# Fitting a minibinder to a PTS sugar transporter subunit IIA

A histidine on a loop marks this site on the PTS sugar transporter subunit IIA from Leptotrichiaceae. The site also includes a tyrosine, several acidic loop residues and a helix with exposed hydrophobic side chains.

Target sequence: MFNEKNVRCIKRVFNWEAAIKEAAQPLINNGDIADIYVEKIIENTKKMGFYMVLDDYIAMPHARPEDGVKNTSIAFLKLNEAVNFGTEKVYLIFLVAAKDANTHIDILKGLMFIFQNEELKKKLIEAKTKEELLEILKGVDVK

Starting minibinder, 65 residues: SKVVDRLRSEGYKVIPFLLSRDNDYNDEVASRVFELVKEFGLPGFEVERDEDGQVTMVVIIAPKQ

Structures and outcomes alike are computed rather than measured, with each change in binding reflecting how a structure prediction model rates the interface. Each candidate is made from the best design so far, called the reference, and compared with it. Its substitutions carry forward only if it becomes the new reference.

## The first strand and its neighbours

The first candidate is I15R/R32E/L42P. The binder's Ile15, on its first strand, rests against target Leu54 and Met112, and its loop residue Leu42 also meets Met112. Arg32, on the binder's second helix, touches target Ile105, hydrogen-bonds to Asn102 and pairs with Asp106. Computed binding goes down sharply. Arg15 trades Met112 for target Phe115, Pro42 loses contact, and Glu32 keeps only Ile105. Lost hydrophobic cover and a broken salt bridge could both contribute.

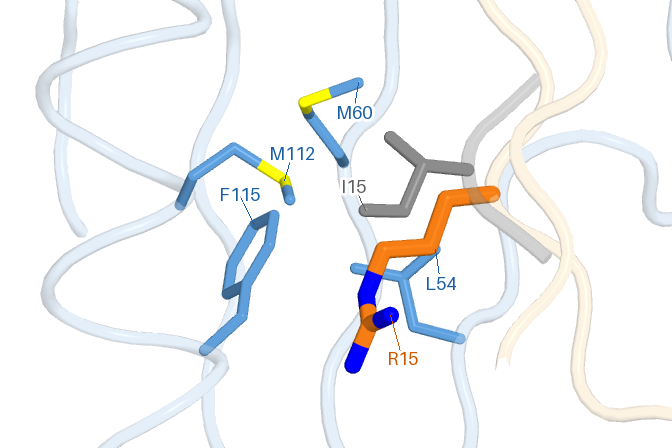
I15R beside target Leu54, Met112 and Phe115, with the old side chain gray, the new one orange and target residues blue. Throughout, dashed lines are the polar contacts of just the one model drawn; a bond that most other predictions lack is treated as absent in the text.

F17V changes a first-strand ring that lies against target His62, His104, Ile105 and Leu108. Computed binding goes up, and this candidate becomes the reference. Val17 touches only His104, but the backbone of binder Pro16 now hydrogen-bonds to His62, and binder Arg8 gains a bond to the backbone of target Tyr51. A smaller side chain may let the strand settle more closely.

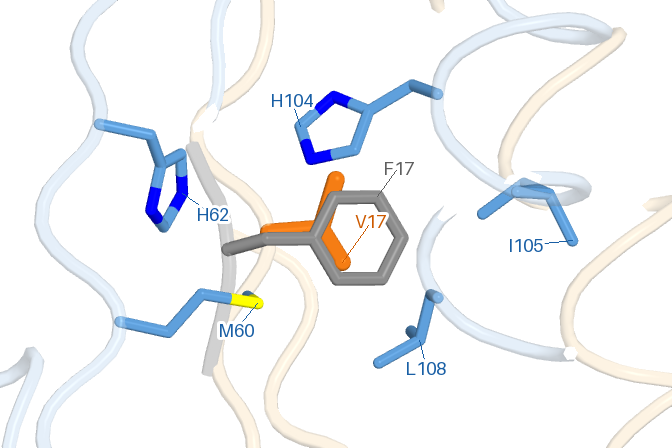
F17V with target His62, His104, Ile105 and Leu108.

In K13Y/L18V/S20G, the binder's outgoing Lys13 forms a salt bridge with target Asp55, and its Leu18 sits among target Tyr51, His62, Ala63 and Arg64. Just past the strand, its Ser20 touches target Pro65 and hydrogen-bonds to Glu66. Together the substitutions bring computed binding down. Tyr13 contacts target Leu54, Asp55 and Phe115 but has no charge, Val18 no longer reaches Ala63, and Gly20 lacks the hydrogen bond. Any of these losses might be responsible.

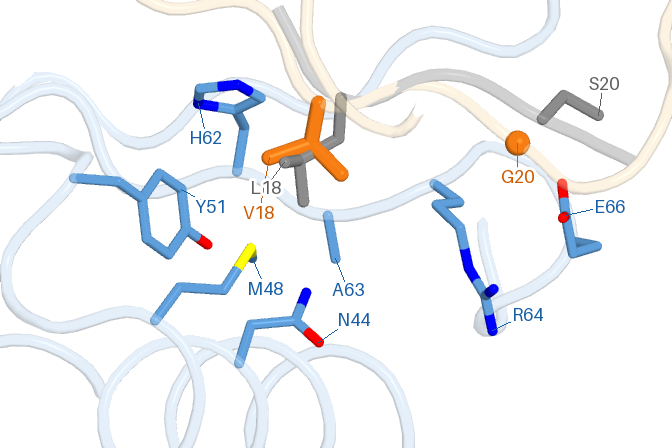
L18V/S20G with target Tyr51, His62, Ala63, Arg64 and Glu66.

R8S/L18V/S20N alters the same leucine and serine along with Arg8, which reaches from the binder's first helix to hydrogen-bond with the backbone of target Phe50, Tyr51 and Val53. The result is a large drop in computed binding. Ser8 makes no lasting contact, Val18 again misses target Ala63, and Asn20 keeps target Pro65 without bonding to Glu66. The arginine's lost bonds are a plausible cause, though this candidate cannot isolate them.

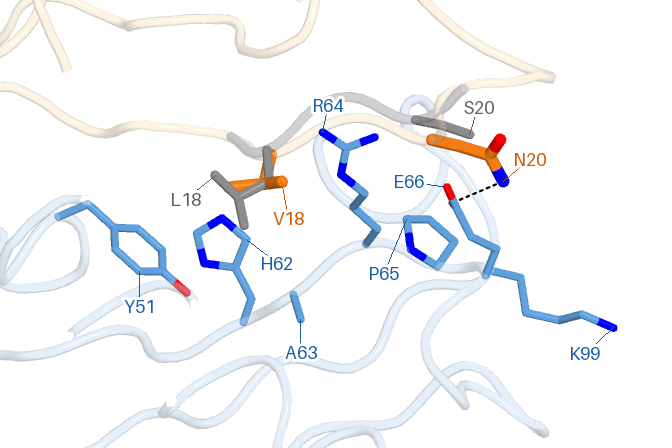
L18V/S20N with target Tyr51, His62, Ala63, Arg64, Pro65 and Glu66.

## Around the target's loops

D24E lengthens a binder loop residue that has no stable contact with the target. Computed binding holds level, and the reference stays. Glu24 finds no partner either, so the target probably sees little difference.

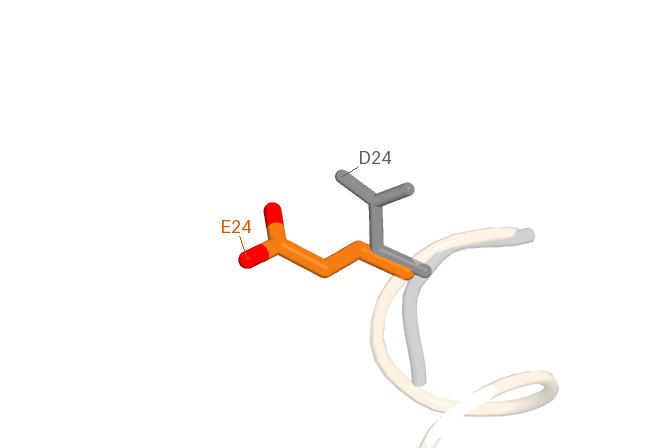
D24E, with no target residue near enough to be drawn.

R8V replaces only the binder arginine that bonds to the backbone of target Phe50, Tyr51 and Val53. Computed binding goes down. Val8 is short, has no side-chain hydrogen-bond donor and makes no lasting contact. With the position tested alone, it is reasonable to infer that the arginine's reach and bonding matter.

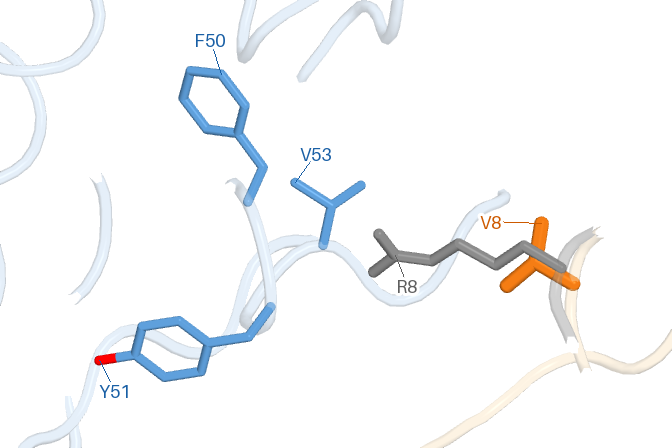
R8V beside target Phe50, Tyr51 and Val53.

On the binder's third strand, M57L exchanges a methionine that leans on target Met48. This lowers computed binding. Leu57 only grazes target Tyr51, while binder Leu18 loses that tyrosine and binder Pro16 loses its bond to target His62. A branched side chain may fit less easily than flexible methionine and disturb its neighbours.

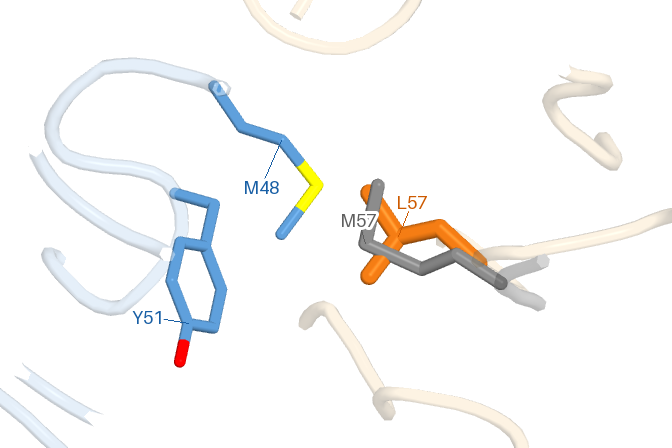
M57L beside target Met48 and Tyr51.

## The target's helix and the edges of the site

V17F/R21K/A30E spans the binder's first strand, loop and second helix. Val17 touches target His104, Arg21 forms a salt bridge with target Glu66 while close to positively charged Arg64, and Ala30 has no regular partner. Computed binding goes up, making this the new reference. Phe17 lies against target Ala101, His104, Ile105 and Leu108. Lys21 loses the salt bridge but keeps a backbone bond to Glu66, and Glu30 stays off the target. Binder Leu19 and Asp24 now reach Ala101, so a better-seated loop may explain the gain. No single substitution can take the credit, especially since removing Phe17 helped earlier.

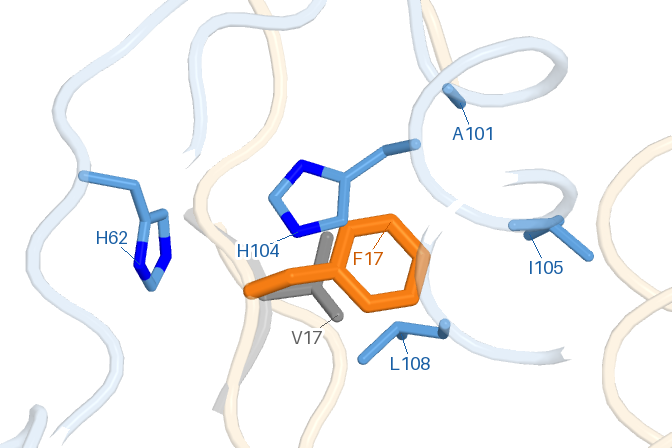
V17F with target His62, Ala101, His104, Ile105 and Leu108.

E28Y places a ring on the binder's second helix, where Glu28 only brushes target Asn102. Computed binding falls steeply. Tyr28 contacts target Ala101 and hydrogen-bonds to Asn102, but binder Phe17 loses Ala101, binder Ile15 loses target Met112, and binder Arg8 loses its bond to target Tyr51. The new contacts may come at the expense of the wider fit.

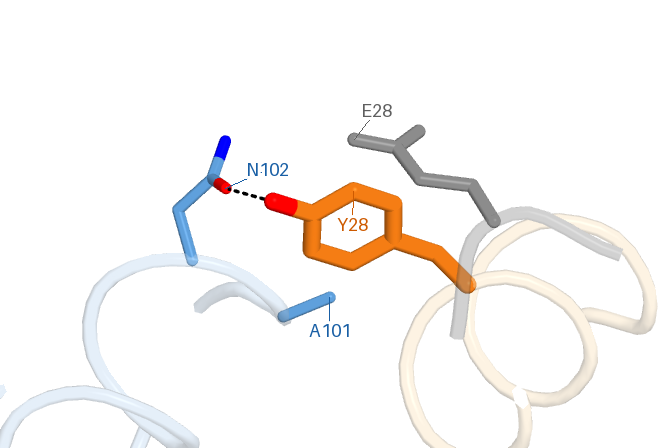
E28Y beside target Ala101 and Asn102.

K13M removes the charge from binder Lys13, which in this reference pairs with target Asp56. Computed binding goes down a long way. Met13 rests against target Leu54, Asp55 and Phe115, just as Tyr13 did. Nonpolar contact appears to be a poor replacement for a positive charge beside this acidic loop.

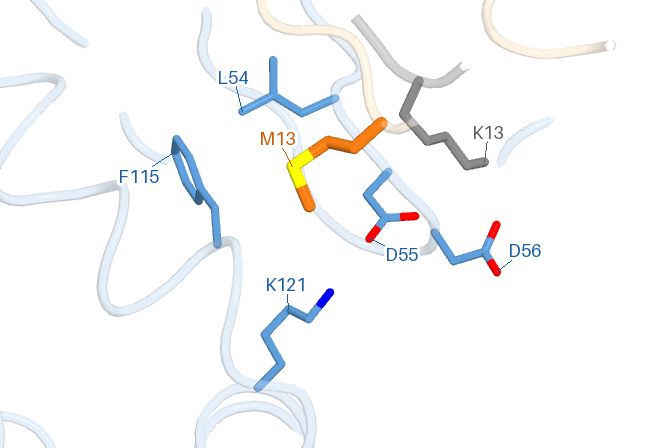
K13M with target Leu54, Asp55, Asp56 and Phe115.

L36F enlarges a residue on the binder's second helix that meets target Leu108 and Lys109. There is no appreciable change in computed binding, and Leu36 stays. Phe36 keeps both partners and adds target Met112, suggesting that there is room for a ring but that leucine already covers enough.

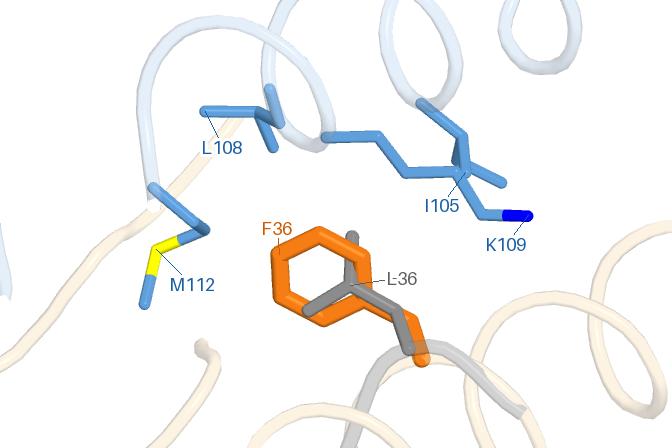
L36F with target Ile105, Leu108, Lys109 and Met112.

P16M/V29W/Q65Y changes binder Pro16, which rests on target Tyr51; binder Val29, which touches target Ala101; and the binder's terminal Gln65, which skims target Asp55 and Asp56. The combination sends computed binding far down. Met16 keeps Tyr51 and bonds through its backbone to target His62, Trp29 spreads over target Ala101, Asn102 and Ile105, and Tyr65 has no stable contact. Binder Phe17 loses Ala101, so crowding by tryptophan is possible, but the contacts do not clearly explain so large a drop.

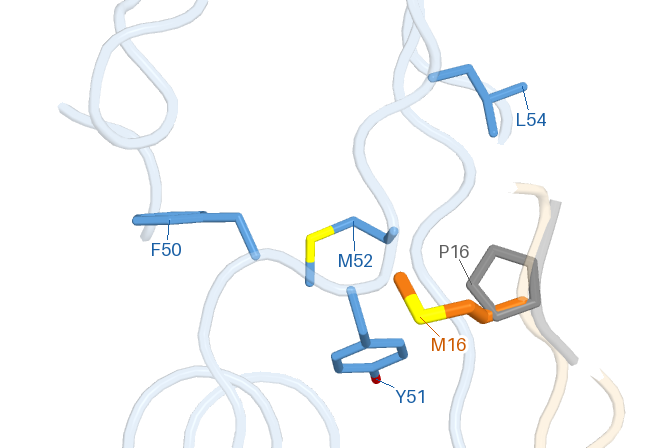
P16M with target Phe50, Tyr51, Met52 and Leu54.

## Beside the target's histidines

F17T puts a small polar residue in place of the binder ring that touches target Ala101, His104, Ile105 and Leu108. Computed binding is essentially unchanged, so the reference keeps Phe17. Thr17 hydrogen-bonds to His104, and binder Pro16 regains its backbone bond to target His62, as seen with Val17. These bonds may offset the lost hydrophobic contact.

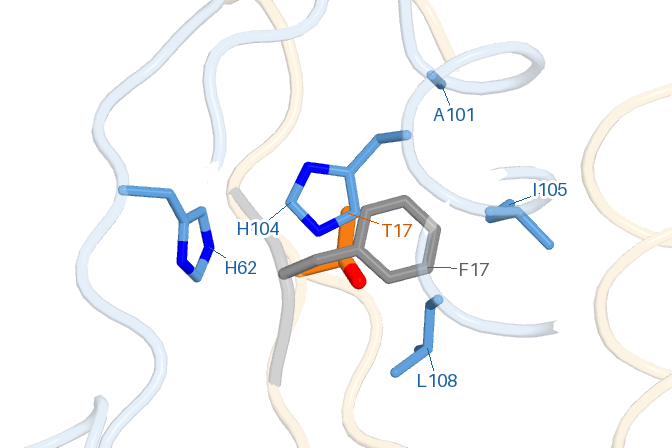
F17T with target His62, Ala101, His104, Ile105 and Leu108.

Next along the strand, L18H replaces the leucine nestled among target Met48, Tyr51, His62, Ala63 and Arg64. Here computed binding goes down. His18 keeps all those neighbours, although binder Met57 loses Met48 and binder Thr56 loses its backbone bond to Arg64. A flat, polar ring probably suits this pocket less well than leucine, even with the same partners.

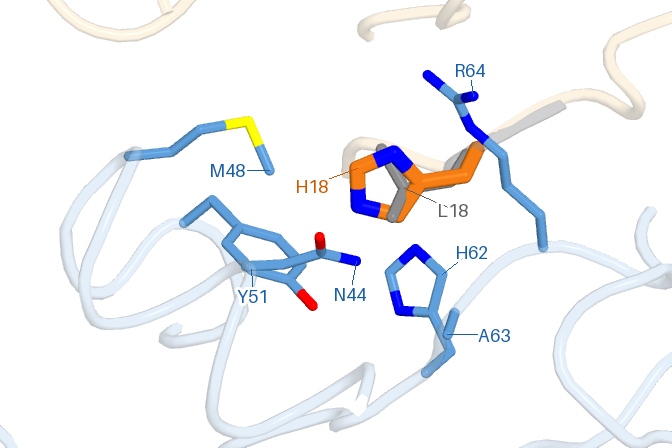
L18H among target Met48, Tyr51, His62, Ala63 and Arg64.

T56V swaps a hydroxyl for a methyl on the binder's third strand, where the backbone of Thr56 bonds to target Arg64. Computed binding stays about where it was, and the substitution is not kept. Val56 makes the same bond, presumably because a side chain of similar shape leaves the backbone in place.

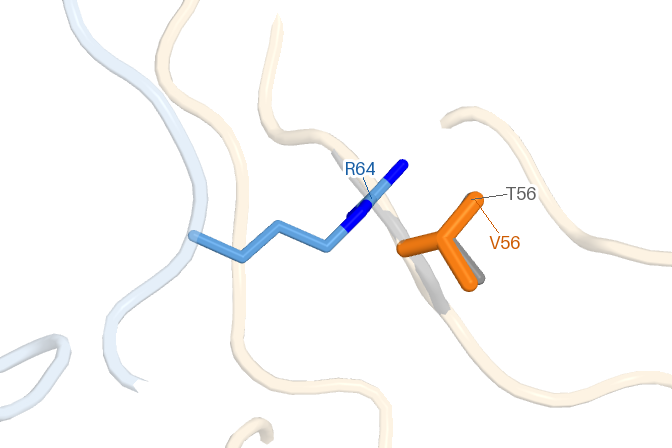
T56V beside target Arg64.

## Across the strands, loop and second helix

K13R/L18M/F40P changes the binder lysine paired with target Asp56, the pocket leucine beside target His62, and Phe40 on the binder's second helix. That ring covers target Lys109, Met112, Phe113 and Gln116, and its backbone bonds to Gln116. A steep fall in computed binding follows. Arg13 forms salt bridges with target Asp55 and Glu118, and Met18 keeps the pocket contacts, but Pro40 comes away from the target. Proline is the likeliest cause, since it removes the ring and tends to break helices, though it is not tested alone.

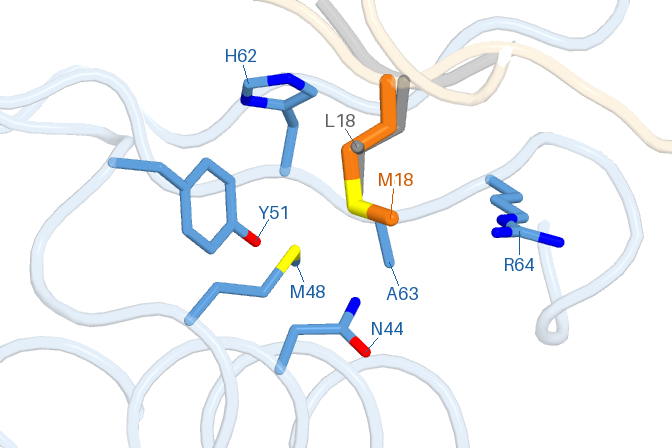
L18M among target Asn44, Met48, Tyr51, His62, Ala63 and Arg64.

P16I/F17Y/R32K alters the binder's proline on target Tyr51, its ring against the helix bearing target Leu108, and its arginine bonded to target Asn102 and Asp106. Computed binding moves down. Ile16 keeps Tyr51, Tyr17 bonds to the backbone of target Ala101 but leaves Leu108, and Lys32 keeps the salt bridge without the hydrogen bonds to Asn102. Binder Ser1 and Arg8 also lose bonds to the target's backbone, so the cost may be spread widely.

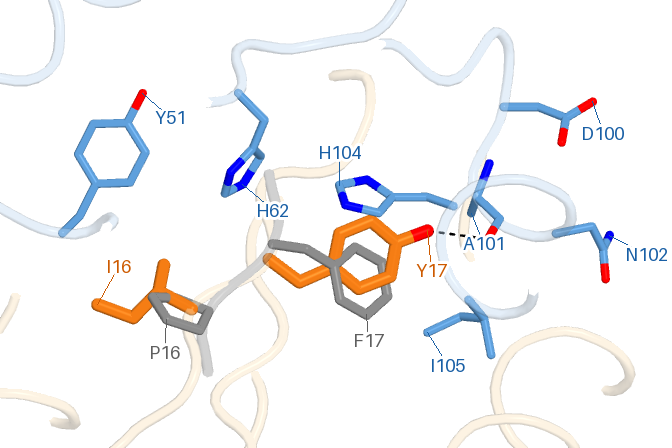
P16I/F17Y with target Tyr51, His62, Ala101, His104 and Ile105.

With P16F/F40P/T56I, the binder residues replaced are those meeting target Tyr51, the patch around target Met112, and target Arg64, respectively. Computed binding drops heavily. Phe16 still touches Tyr51, but neither Pro40 nor Ile56 holds a contact, and the binder shifts on the target. Proline at position 40 is again a suspect, without being separated from its companions.

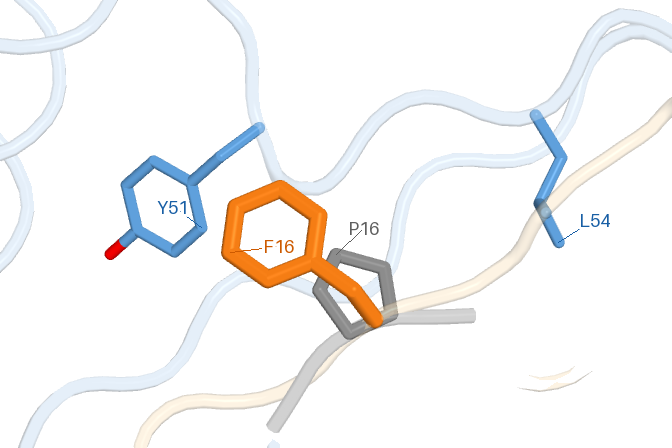
P16F beside target Tyr51 and Leu54.

K21Y replaces the binder loop lysine that lies against target Arg64, despite their like charges, and bonds through its backbone to target Glu66. Computed binding holds steady, leaving the reference in place. Tyr21 retains that bond and adds another to target Asp67, while binder Leu19 loses target Ala101. The backbone may matter more here than the choice between these side chains.

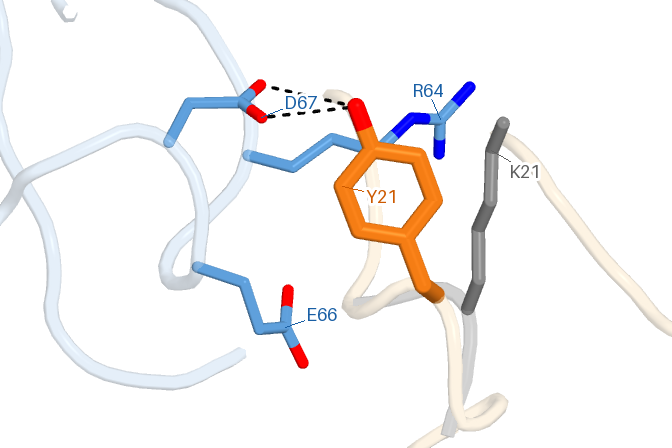
K21Y with target Arg64, Glu66 and Asp67.

## The whole interface

The best design comes from V17F/R21K/A30E, and its computed binding is far above that of the start, with a confidently predicted interface. Because position 17 returns to phenylalanine, the net change is just R21K/A30E, a pair whose separate effects are unknown.

Final sequence: SKVVDRLRSEGYKVIPFLLSKDNDYNDEVESRVFELVKEFGLPGFEVERDEDGQVTMVVIIAPKQ

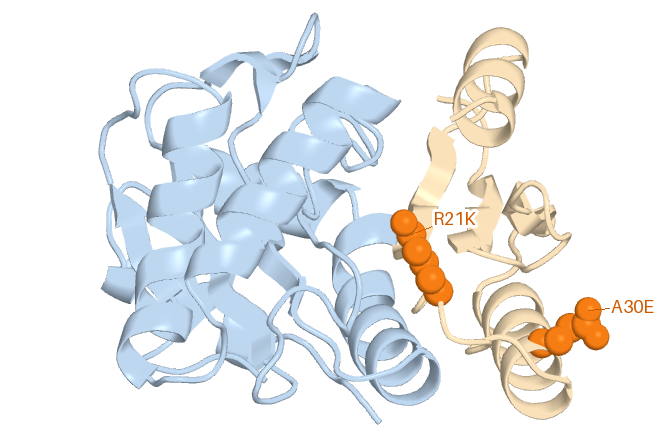
The final complex, with the target pale blue, the binder pale orange and side chains that differ from the start as orange spheres.

Along the target's loops, the predictions favor a binder whose backbone bonds to His62, Arg64 and Glu66. Single substitutions support keeping binder Arg8 as a long hydrogen-bond donor, Lys13 as a positive charge beside target Asp55 and Asp56, Leu18 as an aliphatic filling for the pocket, and Met57 as a flexible partner for target Met48.

Against the target's helices, the favored design has hydrophobic side chains at binder positions 15, 36, 40 and 42, with Arg32 facing target Asn102 and Asp106. The evidence for 15, 32, 40 and 42 comes only from combined substitutions, as does that for Ser20. There is latitude at binder position 17 (phenylalanine, threonine or, in the starting background, valine), 21 (lysine or tyrosine), 24 (either acid), 36 (leucine or phenylalanine) and 56 (threonine or valine).

The predictions disfavor shortening binder Arg8, neutralizing Lys13, or placing histidine at 18 or tyrosine at 28. Less directly, they argue against tryptophan at 29 and proline at 40 or 42. Overall, they favor preserving the existing hydrogen bonds and close fit over adding contacts with larger side chains.